Side-chain replacements in a minibinder against an HPt domain-containing protein

The target is an HPt domain-containing protein, of which the sequence here may represent one domain. The binding site lies across its helices, where a hydrophobic patch is bordered by polar and charged residues.

Target sequence: MSVHLDYSVLSTLQEVMEDEYPTLLDVFFKDSEQRLSQMRLALEPHGPDLETLSLNAHSFKGSSSNMGALRLSELCRELEERARQQQSAGLEELIGRIASEYATIRRLFDAERQFFVS

Starting binder, 82 residues: GPALRQVDKDAKTLQARAKKADGFPADRKEIKRLLKLSFKLIRRLKKGGLTDEQWTAVIRATNALLTAVDVIISNIEKAAAQ

Predicted starting complex, target first:
């Protein structure tokens, strides 16, 4: 059983979106990858841009939660909180964990998606 | 509720701004597609009959679609300013 995705949340989304569920996935993927790109850019050599990290982490937390990606959402909550508290130690490692978790859920969504693309 | 009024207002605002895409056929097509779906979901919210969980899912899906439209229009606005 995957602890990466809450399939009760996904079942509700699939019910309400019907044949438009793949469109919602594509929107989520594009938003997620843009958020990750912005988080990596915020790790500037002169010190992290904590406001950019906090804003992107907050948004990614929400969109991940909406898609039932609860582990990803929790990692984003942690990043948001560290950035808000100006705790800059270990941010690159935390962003790496966020990217790894996203890659995992992306694979799961891609596998699921093949059943809707007919 | 206030969430329904907000997504309805946001969708109408973006529809009006979508004129910025008149010279960008691929972007115009995508904006039209996402707004059509957004308005379909808004009509479903207005109809009633959704559980609280389904209501929340539709609101959040609508916001995701409208955010995507906003990004496309904003990118067009940036390109026009260059």
């Amino acid at each position: 059983m995957s602890v990466h995705l809450d399939y009760s949340v996904l079942s509700t989304l699939q019910e309400v979106m019907e044949d438009e569920y793949p469109t919602l996935l594509d929107v989520f993927f594009k938003d997620s990858e843009q958020r990750l790109s912005q988080m990596r850019l915020a790790l500037e050599p002169h010190g992290p841009d904590l406001e950019t990290l906090s804003l992107n982490a907050h948004s990614f937390k929400g969109s991940s939660s909406n898609m039932g990606a609860l582990r990803l959402s929790e990692l984003c909550r942690e990043l948001e909180e560290r950035a808000r508290q100006q705790q800059s130690a270990g941010l690159e490692e935390l962003i790496g964990r966020i990217a790894s978790e996203y890659a995992t859920i992306r694979r799961l969504f891609d596998a699921e998606r093949q059943f809707f693309v007919s | 509720g206030p969430a329904l009024r907000q997504v309805d207002k946001d969708a109408k605002t973006l529809q009006a701004r979508a004129k910025k895409a008149d010279g960008f056929p691929a972007d115009r097509k995508e904006i039209k597609r996402l707004l059509k779906l957004s308005f379909k979901l808004i009509r479903r919210l207005k109809k009633g009959g959704l559980t609280d969980e389904q209501w929340t899912a539709v609101i959040r899906a609508t916001n995701a679609l409208l955010t995507a439209v906003d990004v496309i229009i904003s990118n067009i606005e940036k390109a026009a300013a260059q």

All structures and binding effects described here are computed, not measured. At the start, binder helix 3 lies along target T12, L13, V16, M17, L24, V27 and N66, while helix 2 meets target V16, M17, E20 and T23. Each mutant is built on and compared with the best design so far, called the working design. Replacements always refer to the binder.

The first mutant combines A57S and A64G in helix 3, where A57 rests against target T12 and L13 and A64 grazes target L24 and V27. Were the binder to take on both, the predicted result would be a large loss of binding. S57 keeps the same neighbours, G64 only brushes target N66, and binder R44 loses its hydrogen bond to the target V16 backbone. A hydroxyl beside a hydrophobic surface and a helix-loosening glycine could each contribute.

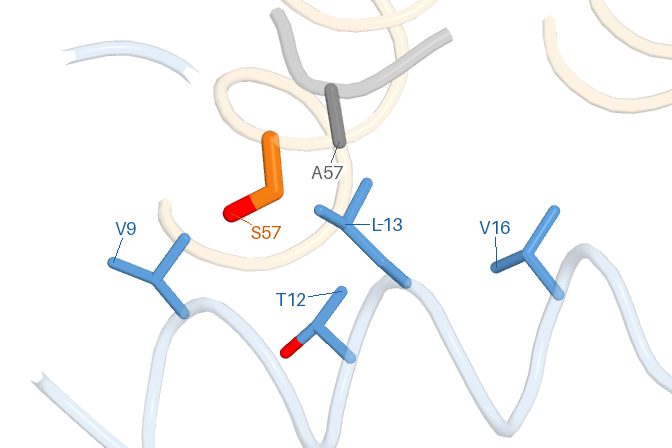
A57S, with the old side chain in gray, the new one in orange, and target V9, T12, L13 and V16 in blue. The close-ups each come from a single predicted structure, whose polar contacts are dashed; only those that persist from model to model count as bonds in the text.

L37R alters a helix 2 leucine lying against target E20 and T23, and A61W a helix 3 alanine against target M17 and L24. If these replacements are made, binding is expected to be far poorer. The binder cannot be placed reliably, so there are no contacts to interpret. Tryptophan may be too large for the space that alanine occupies.

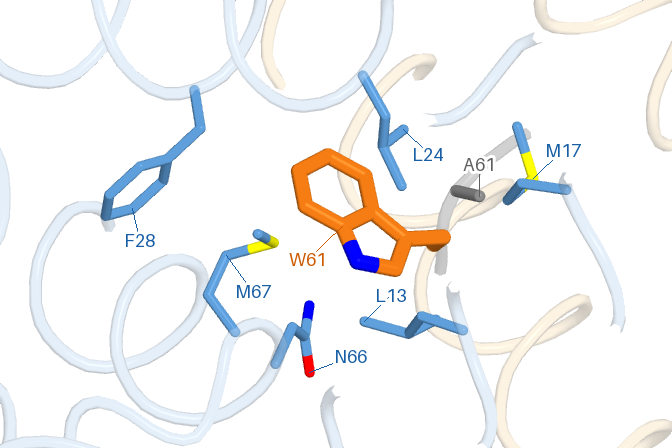
A61W with target L13, M17, L24, F28, N66 and M67.

L37F changes the same leucine beside target E20 and T23, while L65M changes a helix 3 residue that skims target T23 and V27. What this mutant does to predicted binding is reduce it sharply. No dependable bound arrangement emerges, which leaves the cause unexplained, although both residues remain hydrophobic.

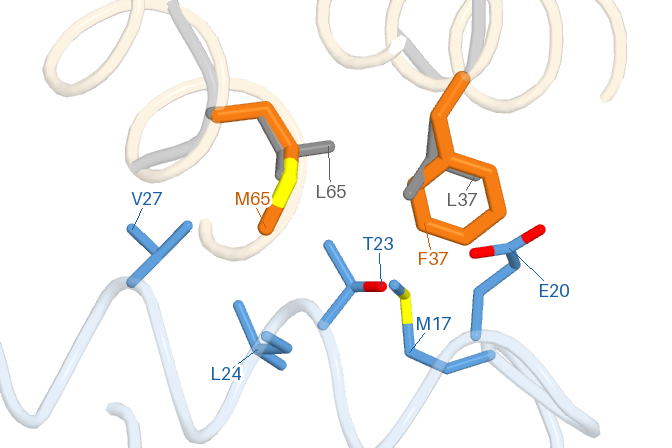
L37F and L65M, laid onto the working design's pose, with target M17, E20, T23, L24 and V27.

F24N, in a loop, and V71L, in helix 3, replace residues with no consistent target contact. Were the binder to adopt them, the result would be an improvement in predicted binding, and this mutant becomes the working design. L71 reaches target Q34, while N24 stays out of the interface. The longer leucine plausibly extends the contact surface, though an indirect effect of N24 cannot be excluded.

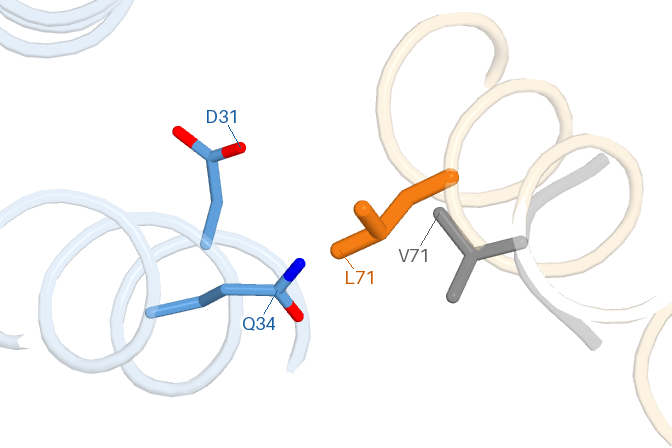
V71L with target D31 and Q34.

R60K replaces a helix 3 arginine that lies against target V9 and N66. If it is made, modelled binding is likely to be poorer. K60 retains target N66 but no longer meets V9. Since the charge is unchanged, the loss probably reflects lysine covering less surface than the broad guanidinium group.

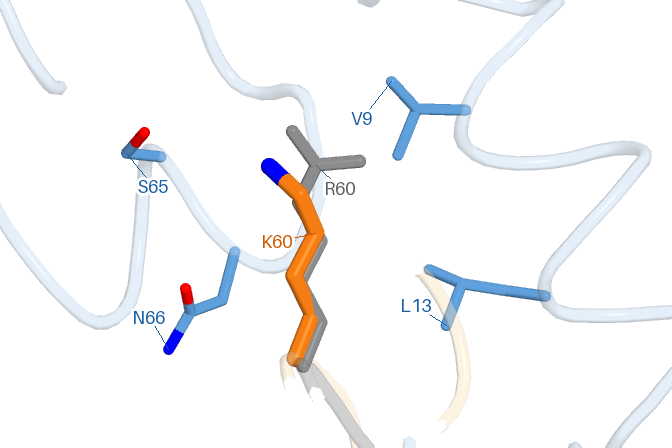
R60K with target V9, L13, S65 and N66.

R60Y replaces that arginine beside target V9 and N66, and A64D an alanine in light contact with target L24, V27 and N66. The pair's computed effect is to reduce binding. Y60 touches only target N66, to which D64 forms a hydrogen bond. That bond may not repay the lost V9 contact and the cost of placing a carboxylate near hydrophobic residues.

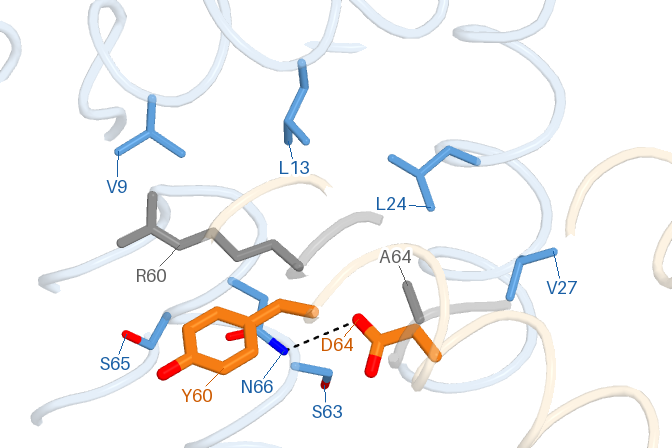
R60Y and A64D with target V9, L13, L24, V27, S63, S65 and N66.

R17F changes a helix 1 residue outside the interface, and A61I the alanine facing target M17 and L24. Were both introduced, a large loss of binding would be expected. I61 meets target L24 and N66 but leaves M17, the binder shifts, and its R44 loses the bond to target V16. The branched side chain probably wedges apart closely fitting surfaces.

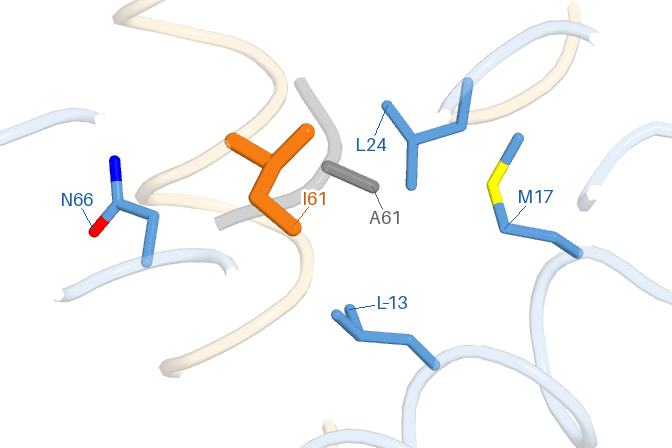
A61I with target L13, M17, L24 and N66.

A57S is next paired with L71S, altering the alanine on target T12 and L13 and the leucine on target Q34. If these replacements are made, predicted binding is far poorer. S57 keeps its neighbours, but S71 loses target Q34 and only grazes D31 and R35. Both mutants containing S57 fare badly, which casts suspicion on it, though neither isolates it.

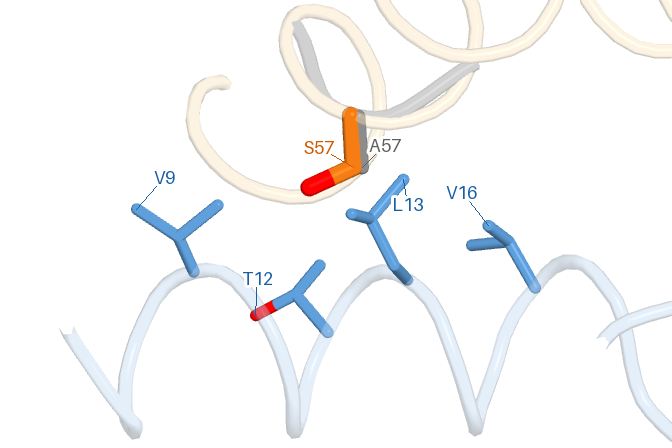
A57S with target V9, T12, L13 and V16.

R44I removes the helix 2 arginine bonded to the target V16 backbone, and R60K the arginine against target V9 and N66. What this mutant does to modelled binding is weaken it greatly. I44 makes no lasting contact, K60 again misses target V9, and binder Q54 loses its hydrogen bond to target E15. The loss exceeds that of R60K alone, suggesting that position 44 benefits from a long, basic side chain.

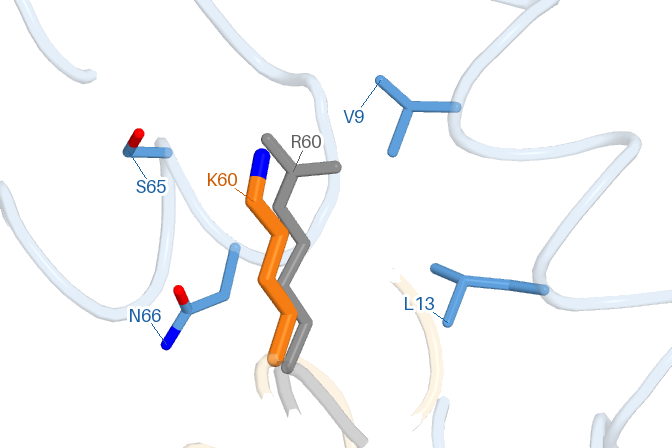
R60K with target V9, L13, S65 and N66.

A57W and L71H put rings in place of the alanine against target T12 and L13 and the leucine against target Q34. Were the binder to carry both, the predicted result would be a severe loss of binding. Its position on the target becomes uncertain. Crowding by tryptophan is a plausible cause, but no contacts are available to confirm it.

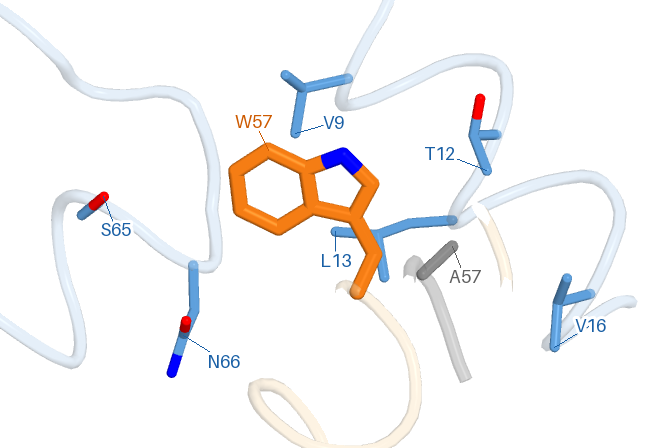
A57W with target V9, T12, L13, V16, S65 and N66.

T67I replaces a helix 3 threonine that only brushes target D31 and R35. If it is made, binding is expected to be better, and the replacement joins the working design. I67 settles against target G62 and S63, its backbone hydrogen-bonds to target R35, and binder L65 now engages target L24 and V27. The small glycine and serine probably leave a hollow that the larger, nonpolar isoleucine can fill.

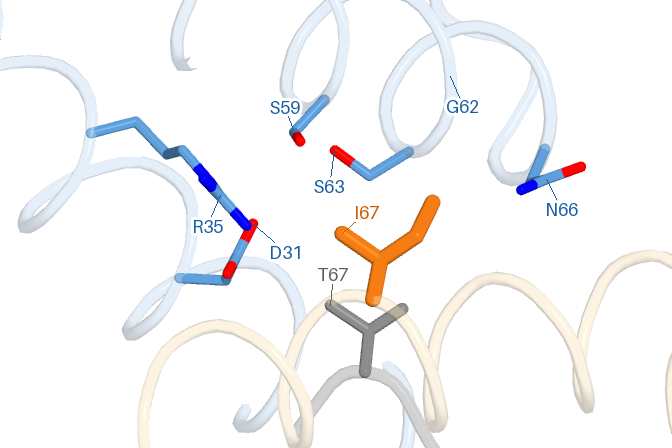
T67I with target D31, R35, S59, G62, S63 and N66.

Q54R changes a helix 3 glutamine that hydrogen-bonds to target E15 and touches V16, while A57K changes the alanine against target T12, L13 and V16. Their predicted effect is to reduce binding greatly. R54 forms a salt bridge with target E15 and K57 hydrogen-bonds to target S8, but position 57 leaves target L13 and V16, and binder E53 loses target T12. The new polar contacts seem a poor exchange for close hydrophobic packing.

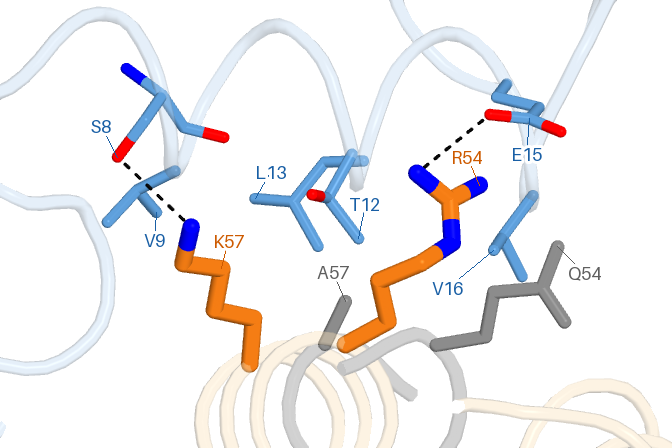
Q54R and A57K with target S8, V9, T12, L13, E15 and V16.

A64V enlarges an alanine that skims target L24, V27, N66 and M67, and L71F a leucine now against target D31, Q34 and R35. Were the binder to take on both, computed binding would improve, and both are carried forward. V64 nestles against target L24, F28 and M67, while F71 spans target Q34, R35 and Q38. Valine appears to fill a hydrophobic gap, although the two contributions are not separated.

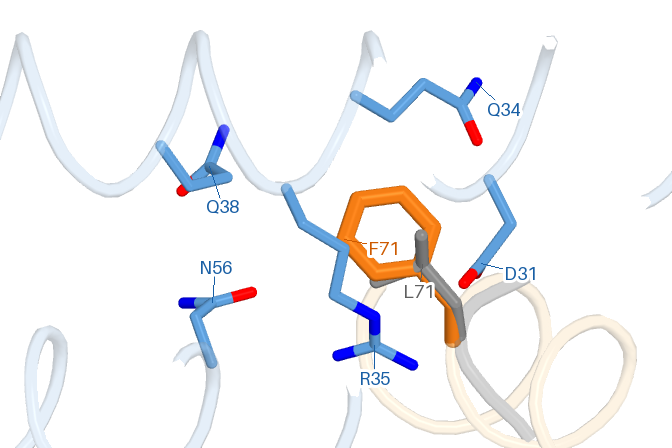
L71F with target D31, Q34, R35, Q38 and N56.

G1N alters the binder's N terminus, which has no regular target contact, and R44K the arginine bonded to the target V16 backbone. If both are made, predicted binding is comparable, and the working design is unchanged. N1 makes no contact and K44 only grazes target V16. The hydrogen bond thus seems dispensable when a long, basic residue remains.

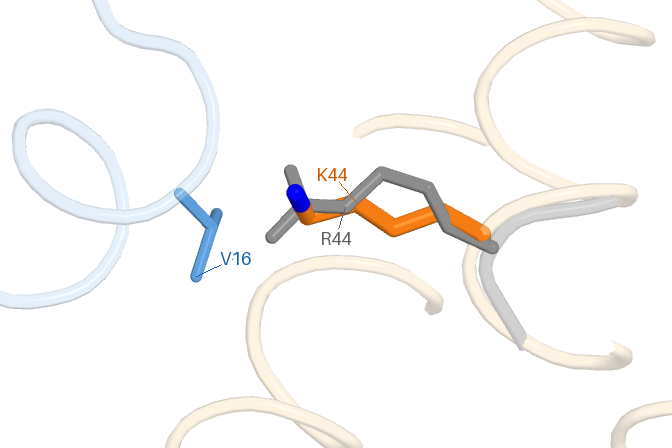
R44K with target V16.

R44K, again replacing the partner of target V16, is combined with F71N, which removes the ring lying on target Q34, R35 and Q38. What this mutant does to modelled binding is essentially nothing, and it is not retained. K44 behaves as before, while N71 hydrogen-bonds to target D31 and Q34 and touches R35. This polar edge apparently accepts hydrogen bonding in place of aromatic packing.

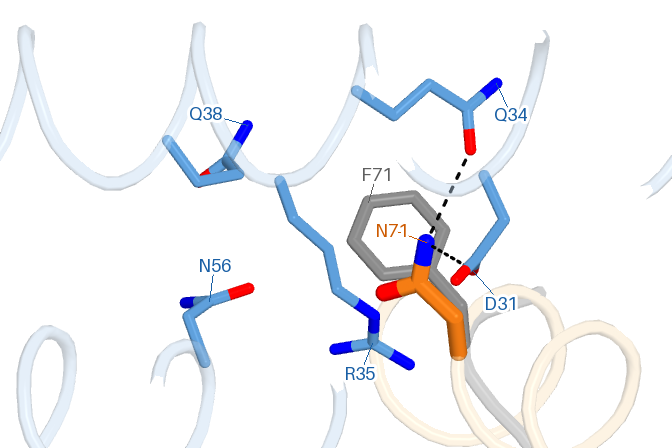
F71N with target D31, Q34, R35, Q38 and N56.

V7L changes a helix 1 residue outside the interface, and N63Q a helix 3 residue in slight contact with target N66. Were the binder to adopt them, no appreciable change in binding would be expected, and neither is kept. L7 stays off the target, while Q63 gains a hydrogen bond to target N66. That bond may merely replace similar ones with water.

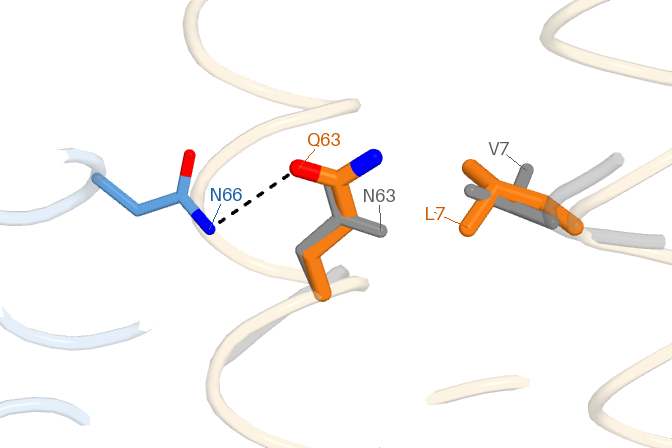
N63Q and V7L with target N66.

R60F replaces the arginine that rests on target V9 and N66 and now hydrogen-bonds to the target S65 backbone. If it is made, computed binding is likely to be comparable, so the working design keeps R60. F60 loses the hydrogen bond but holds both packing contacts. Spanning target V9 and N66, which lysine and tyrosine did not do in an earlier working design, appears to matter more than charge.

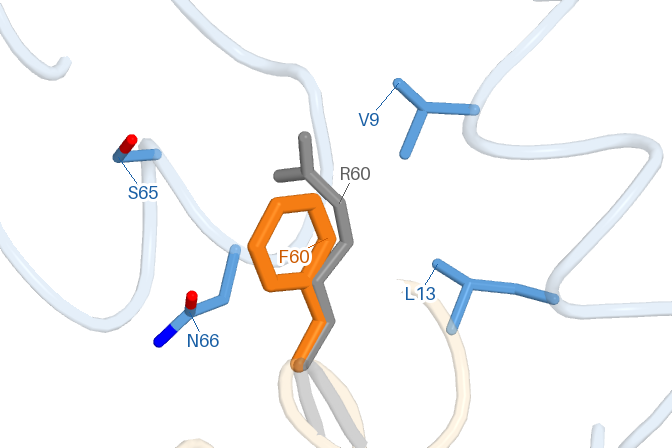
R60F with target V9, L13, S65 and N66.

R60H alters the same arginine beside target V9, S65 and N66, and A61W the alanine against target M17 and L24. Their effect on predicted binding is to reduce it sharply. H60 meets target S63 and N66, and W61 reaches target L13, L24, F28, N66 and M67, but the binder sits in a different orientation. Tryptophan probably gains these contacts by displacing the helix from a better fit.

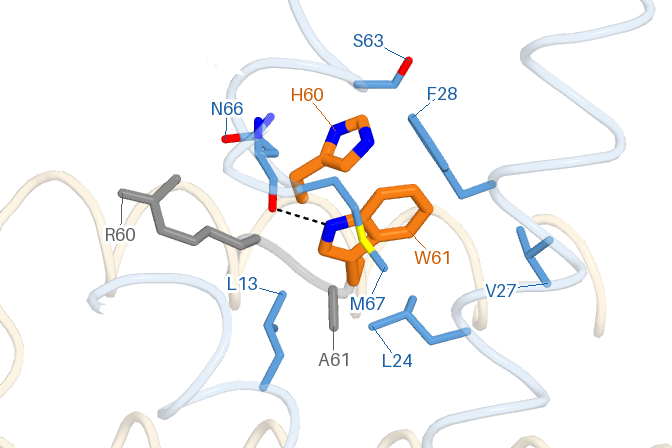
R60H and A61W with target L13, L24, V27, F28, S63, N66 and M67.

The best design overall carries F24N, A64V, T67I and V71F, the last reached by way of leucine. It is predicted to bind far better than the start, and its interface is modelled with confidence.

Final binder sequence: GPALRQVDKDAKTLQARAKKADGNPADRKEIKRLLKLSFKLIRRLKKGGLTDEQWTAVIRATNVLLIAVDFIISNIEKAAAQ

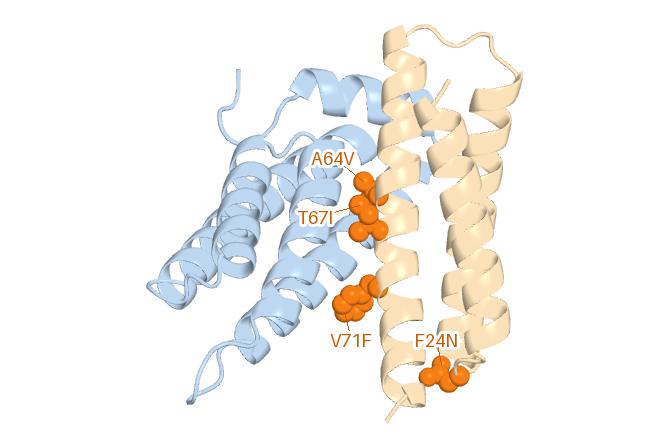
The final complex, with the target in pale blue, the binder in pale orange, and side chains that differ from the start as orange spheres.

The predictions favor a binder whose helix 3 carries the interface, with side chains sized to the space available. Alanine suits positions 57 and 61, where the helix runs close to target T12, L13, V16, M17 and L24. Medium hydrophobic residues suit the next stretch, with V64 against target L24, F28 and M67, L65 against target L24 and V27, and I67 against target S59, G62 and S63. Position 60 does best when it spans target V9 and N66, as arginine or phenylalanine can. Position 71 favors a side chain that reaches target Q34, whether by packing or by hydrogen bonding. Binder Q54 adds a hydrogen bond to target E15, and helix 2 lends support through L37, L41 and a long, basic residue at 44.

The predictions disfavor bulk at 57 or 61, polar residues at 57, glycine or aspartate at 64, lysine at 60, isoleucine at 44, and arginine or phenylalanine at 37, although most of this evidence comes from paired replacements. Extra hydrogen bonds or salt bridges bring little expected benefit on their own, and are best avoided when they disturb the close fit over the hydrophobic patch.